Mutating a minibinder against an ester cyclase

The target is an ester cyclase from Pedosphaera parvula, possibly one domain of the protein: MRNGRTTLYNLMAKENATVVARWFEEVWNQGKVSTINELMAKDGLAYGLGAGPIHGPKGFLPFFQQIKSAFPDVNIKCEQFVTEGDLVATRWSATMTHGGHFLGKESTGKQVKTDGMSICRIRDGQILESWNNWDLHGVMQQLG

The starting design is a minibinder of 94 residues: NNPEVDGMTDKDYHELAEKLIKKLKKIIKIYKKYEKYLTDEEKEDYRLDKRVLRIVKLLRDEKNPTKEDKKNLVFLKDYVKEAYKDAVKVAEKN

The site comprises the target's helical residues Gly4, Thr7, Leu8, Leu11, Met12, Glu15, Asn16 and Thr18, plus Arg123 on a strand and Asp124 and Gly125 in a loop. The binder meets it with helix 3 (Arg47, Leu48, Arg51, Arg54, Ile55, Leu58) and helix 4 (Asn72, Phe75, Leu76).

All structures and binding outcomes here are computed by a model, not measured. Each trial mutates the binder and is compared with the reference, the best design so far.

Trial 1. What happens on mutating glutamate 18 to glutamine, arginine 51 to histidine and lysine 89 to glutamate?

Prediction: The variant outperforms the start in silico and becomes the reference. Arg51 lies against the target's Met12, hydrogen bonds to its backbone and to Asn16, and forms a salt bridge with Glu15. His51 keeps the Met12 interactions, gives up Asn16, and rests against Glu15 with a hydrogen bond. Binder Arg54 also settles against Glu15, while Leu48 leaves target Leu8. The compact ring may fit better, though the other mutations, both without steady target contact, could contribute.

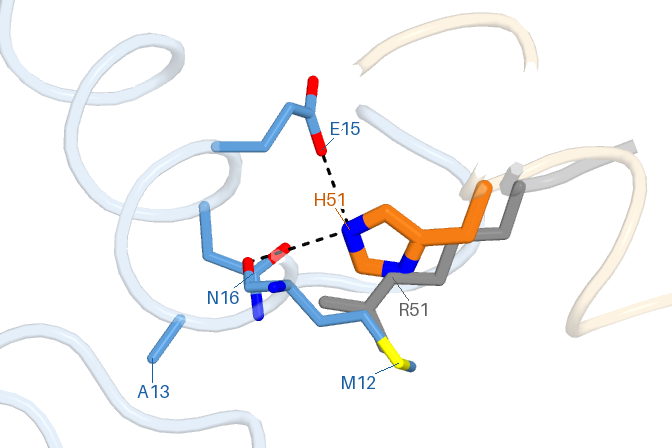
Arginine 51 to histidine, with the old side chain gray, the new one orange, and target Met12, Ala13, Glu15 and Asn16 blue. The close-ups each come from a single predicted structure, whose polar contacts are dashed; a bond that most other predictions lack is treated as absent in the text.

Trial 2. How does the binder fare with leucine 48 to methionine and arginine 54 to threonine?

Prediction: A large predicted loss follows. In the reference, Leu48 touches target Met12, and Arg54 lies along Glu15, Asp124 and Gly125, pairing its charge with Glu15. The variant cannot be placed reliably. Short, neutral threonine probably cannot span these acidic residues, but methionine may share the blame.

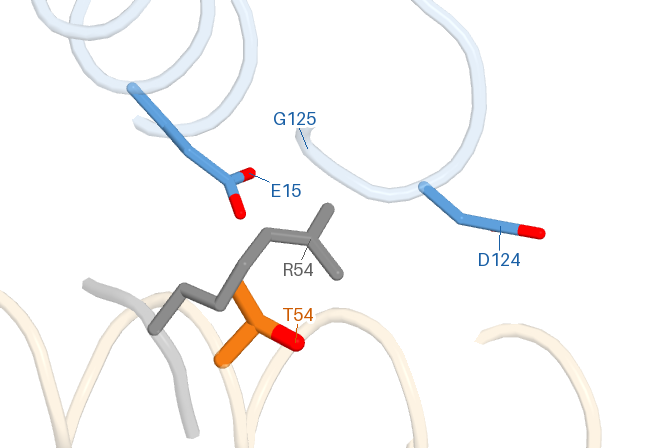
Arginine 54 to threonine beside target Glu15, Asp124 and Gly125.

Trial 3. What comes of asparagine 72 to leucine, alanine 83 to glutamate and aspartate 86 to asparagine?

Prediction: This is expected to be a much weaker binder, and its position on the target is uncertain. Of these helix 4 residues, only Asn72 steadily touches the target in the reference, at Leu11. Leucine would seem a natural partner there, so the contacts leave the result unexplained.

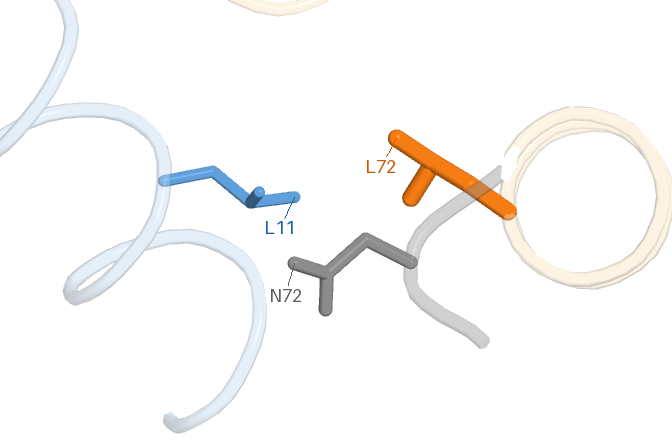
Asparagine 72 to leucine near target Leu11.

Trial 4. Suppose we change arginine 47 to tyrosine, phenylalanine 75 to tryptophan and leucine 76 to phenylalanine?

Prediction: The variant underperforms badly in silico, with no dependable bound structure. In the reference, Arg47 grazes target Arg123 and Asp124, Phe75 covers Gly4, Thr7, Leu8 and Leu11, and Leu76 adjoins Leu11. Larger rings may crowd the target helix, and tyrosine removes a positive charge near Asp124.

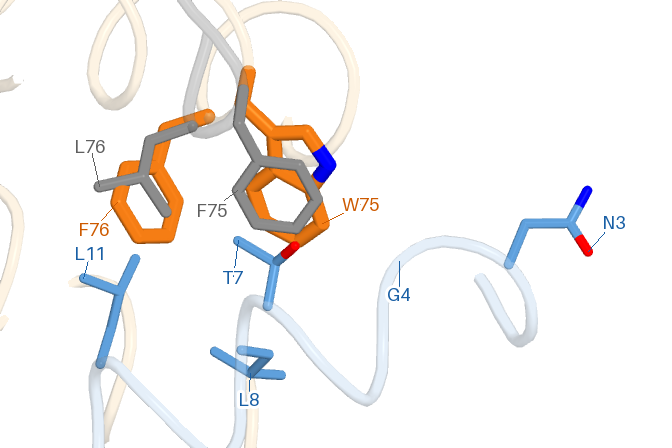
Phenylalanine 75 to tryptophan and leucine 76 to phenylalanine near target Gly4, Thr7, Leu8 and Leu11.

Trial 5. What is the effect of alanine 17 to valine and asparagine 94 to glutamine?

Prediction: The pair yields a predicted gain and is carried into the reference. Position 17 is in helix 2 and position 94 ends the chain. Neither holds a steady contact with the target before or after, so the interface offers no explanation. An effect on the binder's own fold is possible.

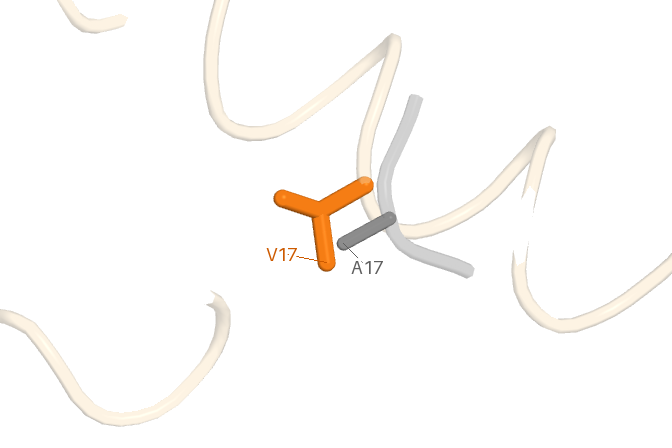
Alanine 17 to valine, with no target residue close enough to draw.

Trial 6. Where do aspartate 45 to alanine, arginine 47 to glutamine and phenylalanine 75 to tryptophan lead?

Prediction: They bring a large predicted loss. Asp45 forms a salt bridge with target Arg2 in the current reference, whereas alanine only brushes it. Gln47 drops arginine's light touch on Asp124, and Trp75 keeps Gly4, Thr7 and Leu8 but loses Leu11. The unmutated His51 also loses its hydrogen bond to the Met12 backbone and its close fit against Glu15, suggesting that the disturbance spreads across the interface.

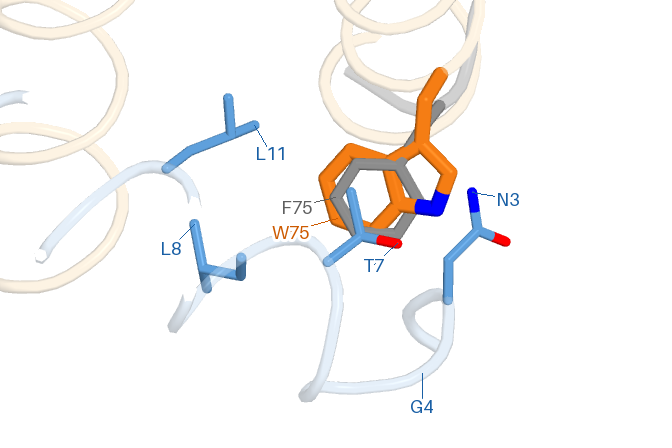
Phenylalanine 75 to tryptophan beside target Gly4, Thr7, Leu8 and Leu11.

Trial 7. What follows from aspartate 45 to glutamate and alanine 83 to threonine?

Prediction: The variant performs about the same in silico, and the reference stays. Asp45's salt bridge and Ala83's faint contact with target Arg2 both disappear, as does a salt bridge from binder Asp86 to Arg2. Holding this arginine therefore seems to matter little, which makes Ala45 a less likely cause of the loss in trial 6.

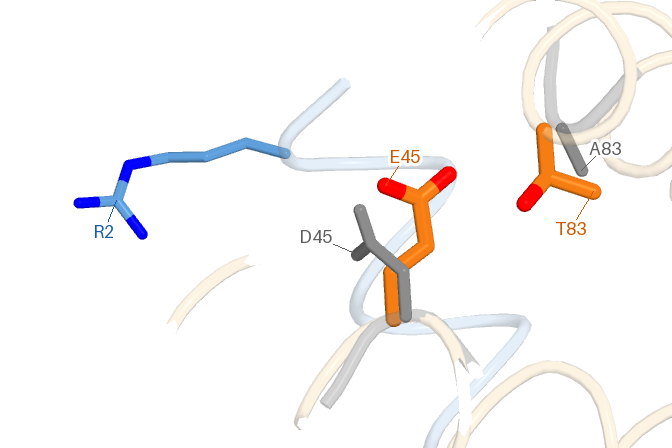
Aspartate 45 to glutamate and alanine 83 to threonine near target Arg2.

Trial 8. How do leucine 48 to asparagine, arginine 54 to phenylalanine and isoleucine 55 to leucine affect the design?

Prediction: A far weaker binder is expected, with no trustworthy placement. In the reference, Leu48 meets target Leu8 and Met12, while Ile55 sits against Leu11, Met12 and Glu15. Asparagine puts a polar group by that greasy surface, leucine shifts the branch point, and phenylalanine cannot replace Arg54's salt bridge. Any of these could contribute.

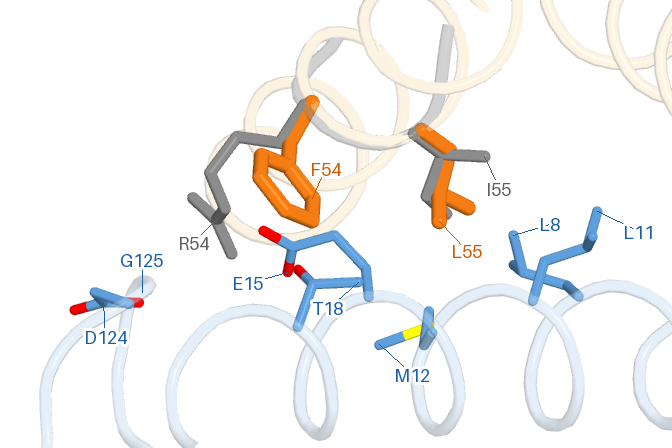
Isoleucine 55 to leucine and arginine 54 to phenylalanine, overlaid on the reference pose near target Leu11, Met12, Glu15 and Asp124.

Trial 9. What about arginine 54 to isoleucine with aspartate 86 to alanine?

Prediction: The predicted loss is large, and the model cannot settle on a complex. The mutations remove the groups that pair with target Glu15 and Arg2, respectively. Since the Arg2 pairing looks dispensable in trial 7, the likelier cause is an uncharged, hydrophobic residue at 54 facing Glu15 and Asp124.

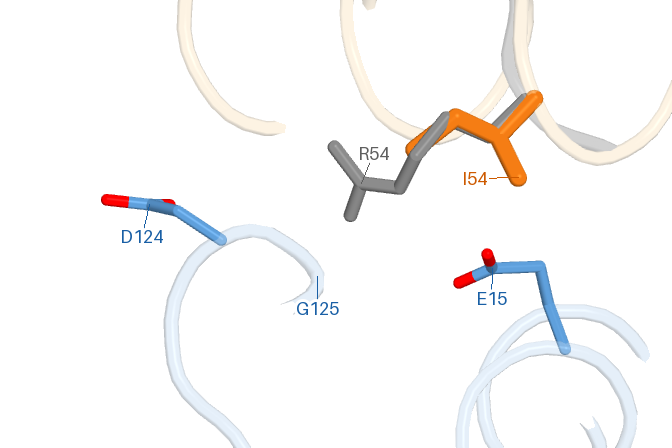
Arginine 54 to isoleucine, overlaid on the reference pose beside target Glu15, Asp124 and Gly125.

Trial 10. What results from histidine 51 to tyrosine and phenylalanine 75 to leucine?

Prediction: This design heavily underperforms in silico and finds no reliable fit. Tyrosine may be too long to reproduce His51's hydrogen bonds to target Glu15 and the Met12 backbone. Leucine offers less surface than Phe75 to the stretch from Gly4 to Leu11. The two effects cannot be separated.

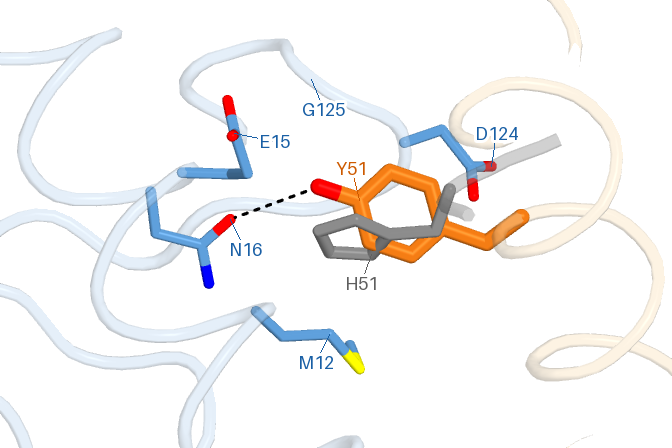
Histidine 51 to tyrosine among target Met12, Glu15, Asn16 and Asp124.

Trial 11. How does the design respond to arginine 47 to lysine and aspartate 86 to threonine?

Prediction: It suffers a large predicted loss. Lys47 lacks arginine's slight contact with target Asp124, and both Thr86 and binder Asp45 lack the former salt bridges to Arg2. As in trial 6, changing position 47 coincides with His51 losing its hydrogen bond to the Met12 backbone. Arginine may help position helix 3 in a way that charge alone does not.

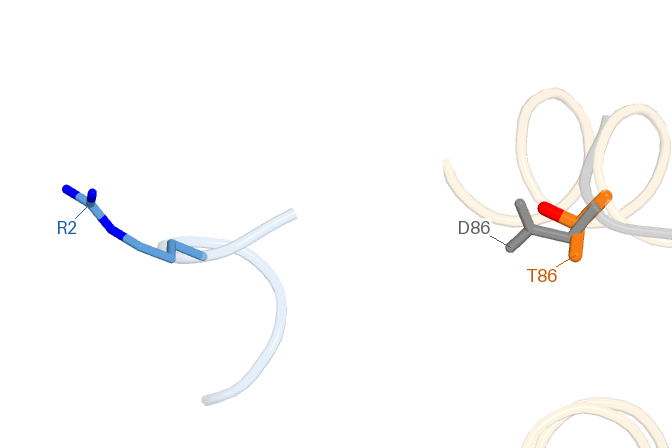
Aspartate 86 to threonine near target Arg2.

Trial 12. What do histidine 51 to asparagine and phenylalanine 75 to asparagine do?

Prediction: The variant is expected to be a weaker binder. Asn51 still touches target Met12, but hydrogen bonds to Asp124 instead of Glu15 and the Met12 backbone. Asn75 hydrogen bonds to Thr7 and abandons Gly4, Leu8 and Leu11. Elsewhere, binder Tyr31 and Arg54 gain hydrogen bonds to Arg2 and the Asp124 backbone, Val52 meets Leu8, and Leu48 leaves Met12. These new interactions apparently do not repay what the rings provide.

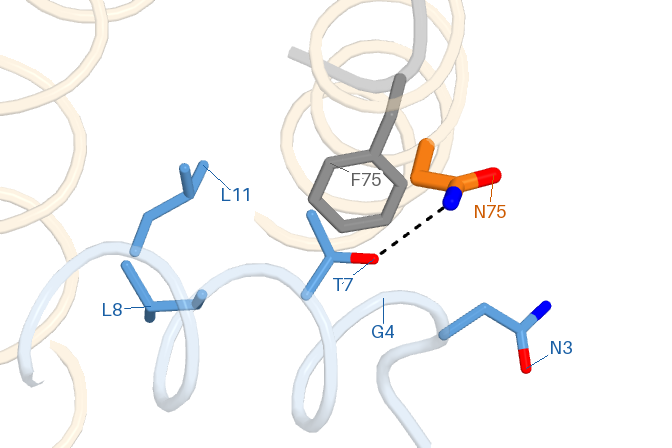
Phenylalanine 75 to asparagine beside target Gly4, Thr7, Leu8 and Leu11.

Trial 13. What happens with leucine 48 to alanine and leucine 73 to alanine?

Prediction: A predicted gain makes this the new reference. Leu48 lies against target Leu8 and Met12, whereas Ala48 only skims Met12. Position 73, in helix 4, has no steady target contact either way, and the salt bridges from binder Asp45 and Asp86 to Arg2 vanish. Leucine's bulk at 48 is evidently unnecessary, though the lost contacts do not explain the gain, and either alanine could be responsible.

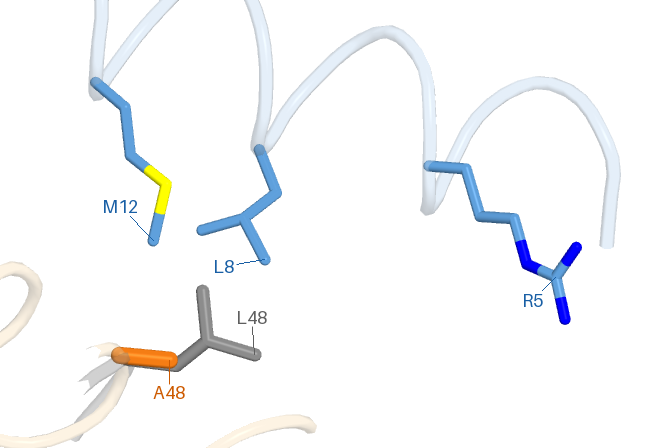
Leucine 48 to alanine near target Arg5, Leu8 and Met12.

Trial 14. What is the outcome of arginine 54 to histidine and isoleucine 55 to leucine?

Prediction: The variant falls far short in silico, and its binding geometry is unresolved. Histidine is shorter than Arg54 and mostly neutral, so it probably cannot preserve the salt bridge to target Glu15. Leucine may also fit Leu11 and Met12 differently from Ile55, but it is only ever tried alongside a change at 54.

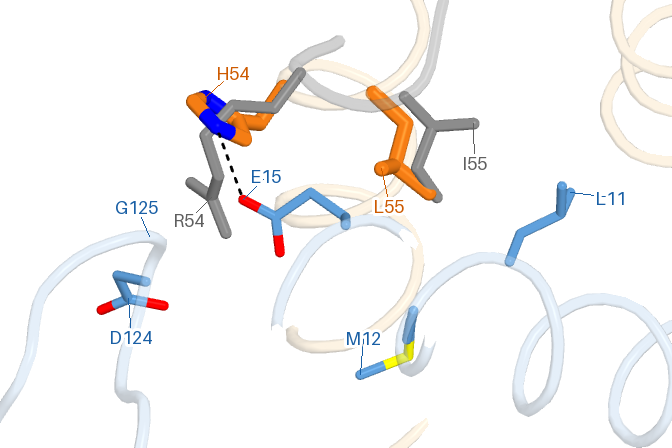
Isoleucine 55 to leucine and arginine 54 to histidine near target Leu11, Met12, Glu15 and Asp124.

Trial 15. How do leucine 58 to phenylalanine and asparagine 72 to leucine fare together?

Prediction: They are expected to weaken binding greatly, and no convincing complex emerges. In the reference, Leu58 rests on target Glu15 and Thr18, where a rigid ring may be too bulky. Asn72 borders Leu11, and leucine there also accompanies the loss in trial 3, so both mutations are suspect.

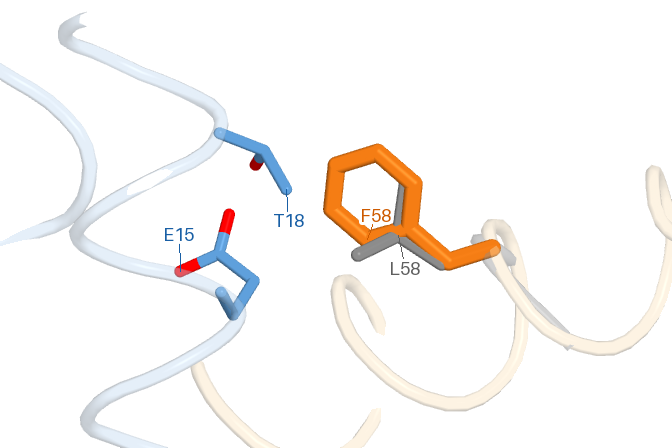
Leucine 58 to phenylalanine, overlaid on the reference pose beside target Glu15 and Thr18.

Trial 16. Suppose we change arginine 47 to glutamine, histidine 51 to tyrosine and leucine 58 to glutamate?

Prediction: The result is a large predicted loss, with the binder's placement uncertain. Arg47 forms a salt bridge with target Asp124 in this reference, which neutral glutamine cannot do. Tyrosine again displaces the hydrogen-bonding histidine, and Glu58 would bring a negative charge close to target Glu15. Each is a plausible cause.

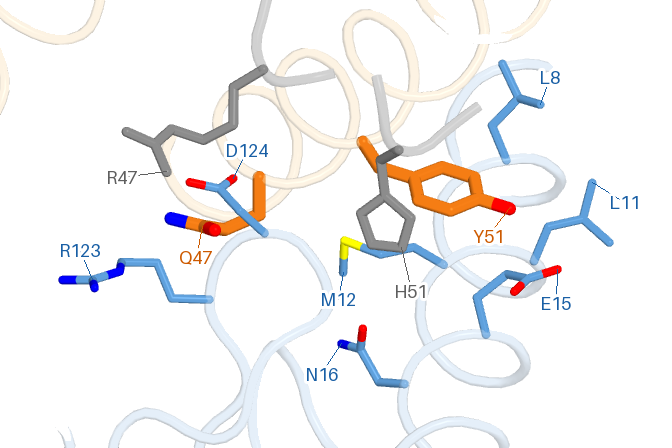
Histidine 51 to tyrosine and arginine 47 to glutamine near target Met12, Glu15, Arg123 and Asp124.

Trial 17. What comes of arginine 47 to alanine and leucine 58 to phenylalanine?

Prediction: The design underperforms by a wide margin in silico and lacks a credible bound structure. Alanine has neither the reach nor the charge to pair with target Asp124, and phenylalanine may again crowd Glu15 and Thr18. Neither is tested alone.

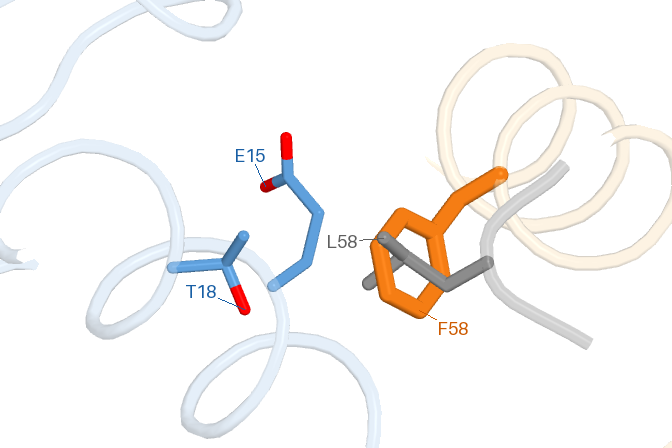
Leucine 58 to phenylalanine beside target Glu15 and Thr18.

The best design overall comes from trial 13 and carries the mutations of trials 1, 5 and 13. It far outperforms the start in silico, with a confidently modelled interface: NNPEVDGMTDKDYHELVQKLIKKLKKIIKIYKKYEKYLTDEEKEDYRADKHVLRIVKLLRDEKNPTKEDKKNAVFLKDYVKEAYKDAVEVAEKQ

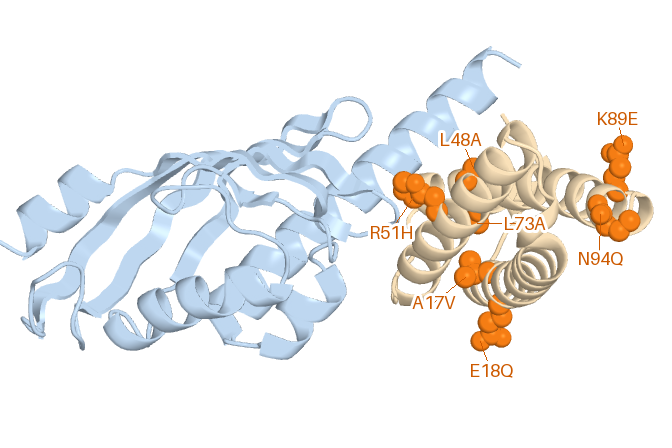
The final complex, with the target pale blue, the binder pale orange and side chains that differ from the start as orange spheres.

What does this target want from a binder? Because the mutations come in groups, the preferences at single positions are inferences. On helix 3, the predictions favor long, positive arginines at 47 and 54, facing the target's Asp124 and Glu15. They favor a compact hydrogen-bonding histidine at 51, against Met12 and Glu15, with aliphatic Ile55 over Leu11 and Met12 and Leu58 by Thr18. Alanine suffices at 48.

On helix 4, they favor phenylalanine at 75, spread across the target's Gly4, Thr7, Leu8 and Leu11. Binder Asn72 and Leu76 flank Leu11, and Tyr79, which is never mutated, meets Leu8.

The predictions argue against replacing either arginine, even with lysine at 47, and against tyrosine or asparagine at 51. They also disfavor larger, smaller or polar substitutes for Phe75, leucine at 55 or 72, phenylalanine at 58 or 76, and glutamate at 58. Salt bridges to the target's Arg2 appear optional.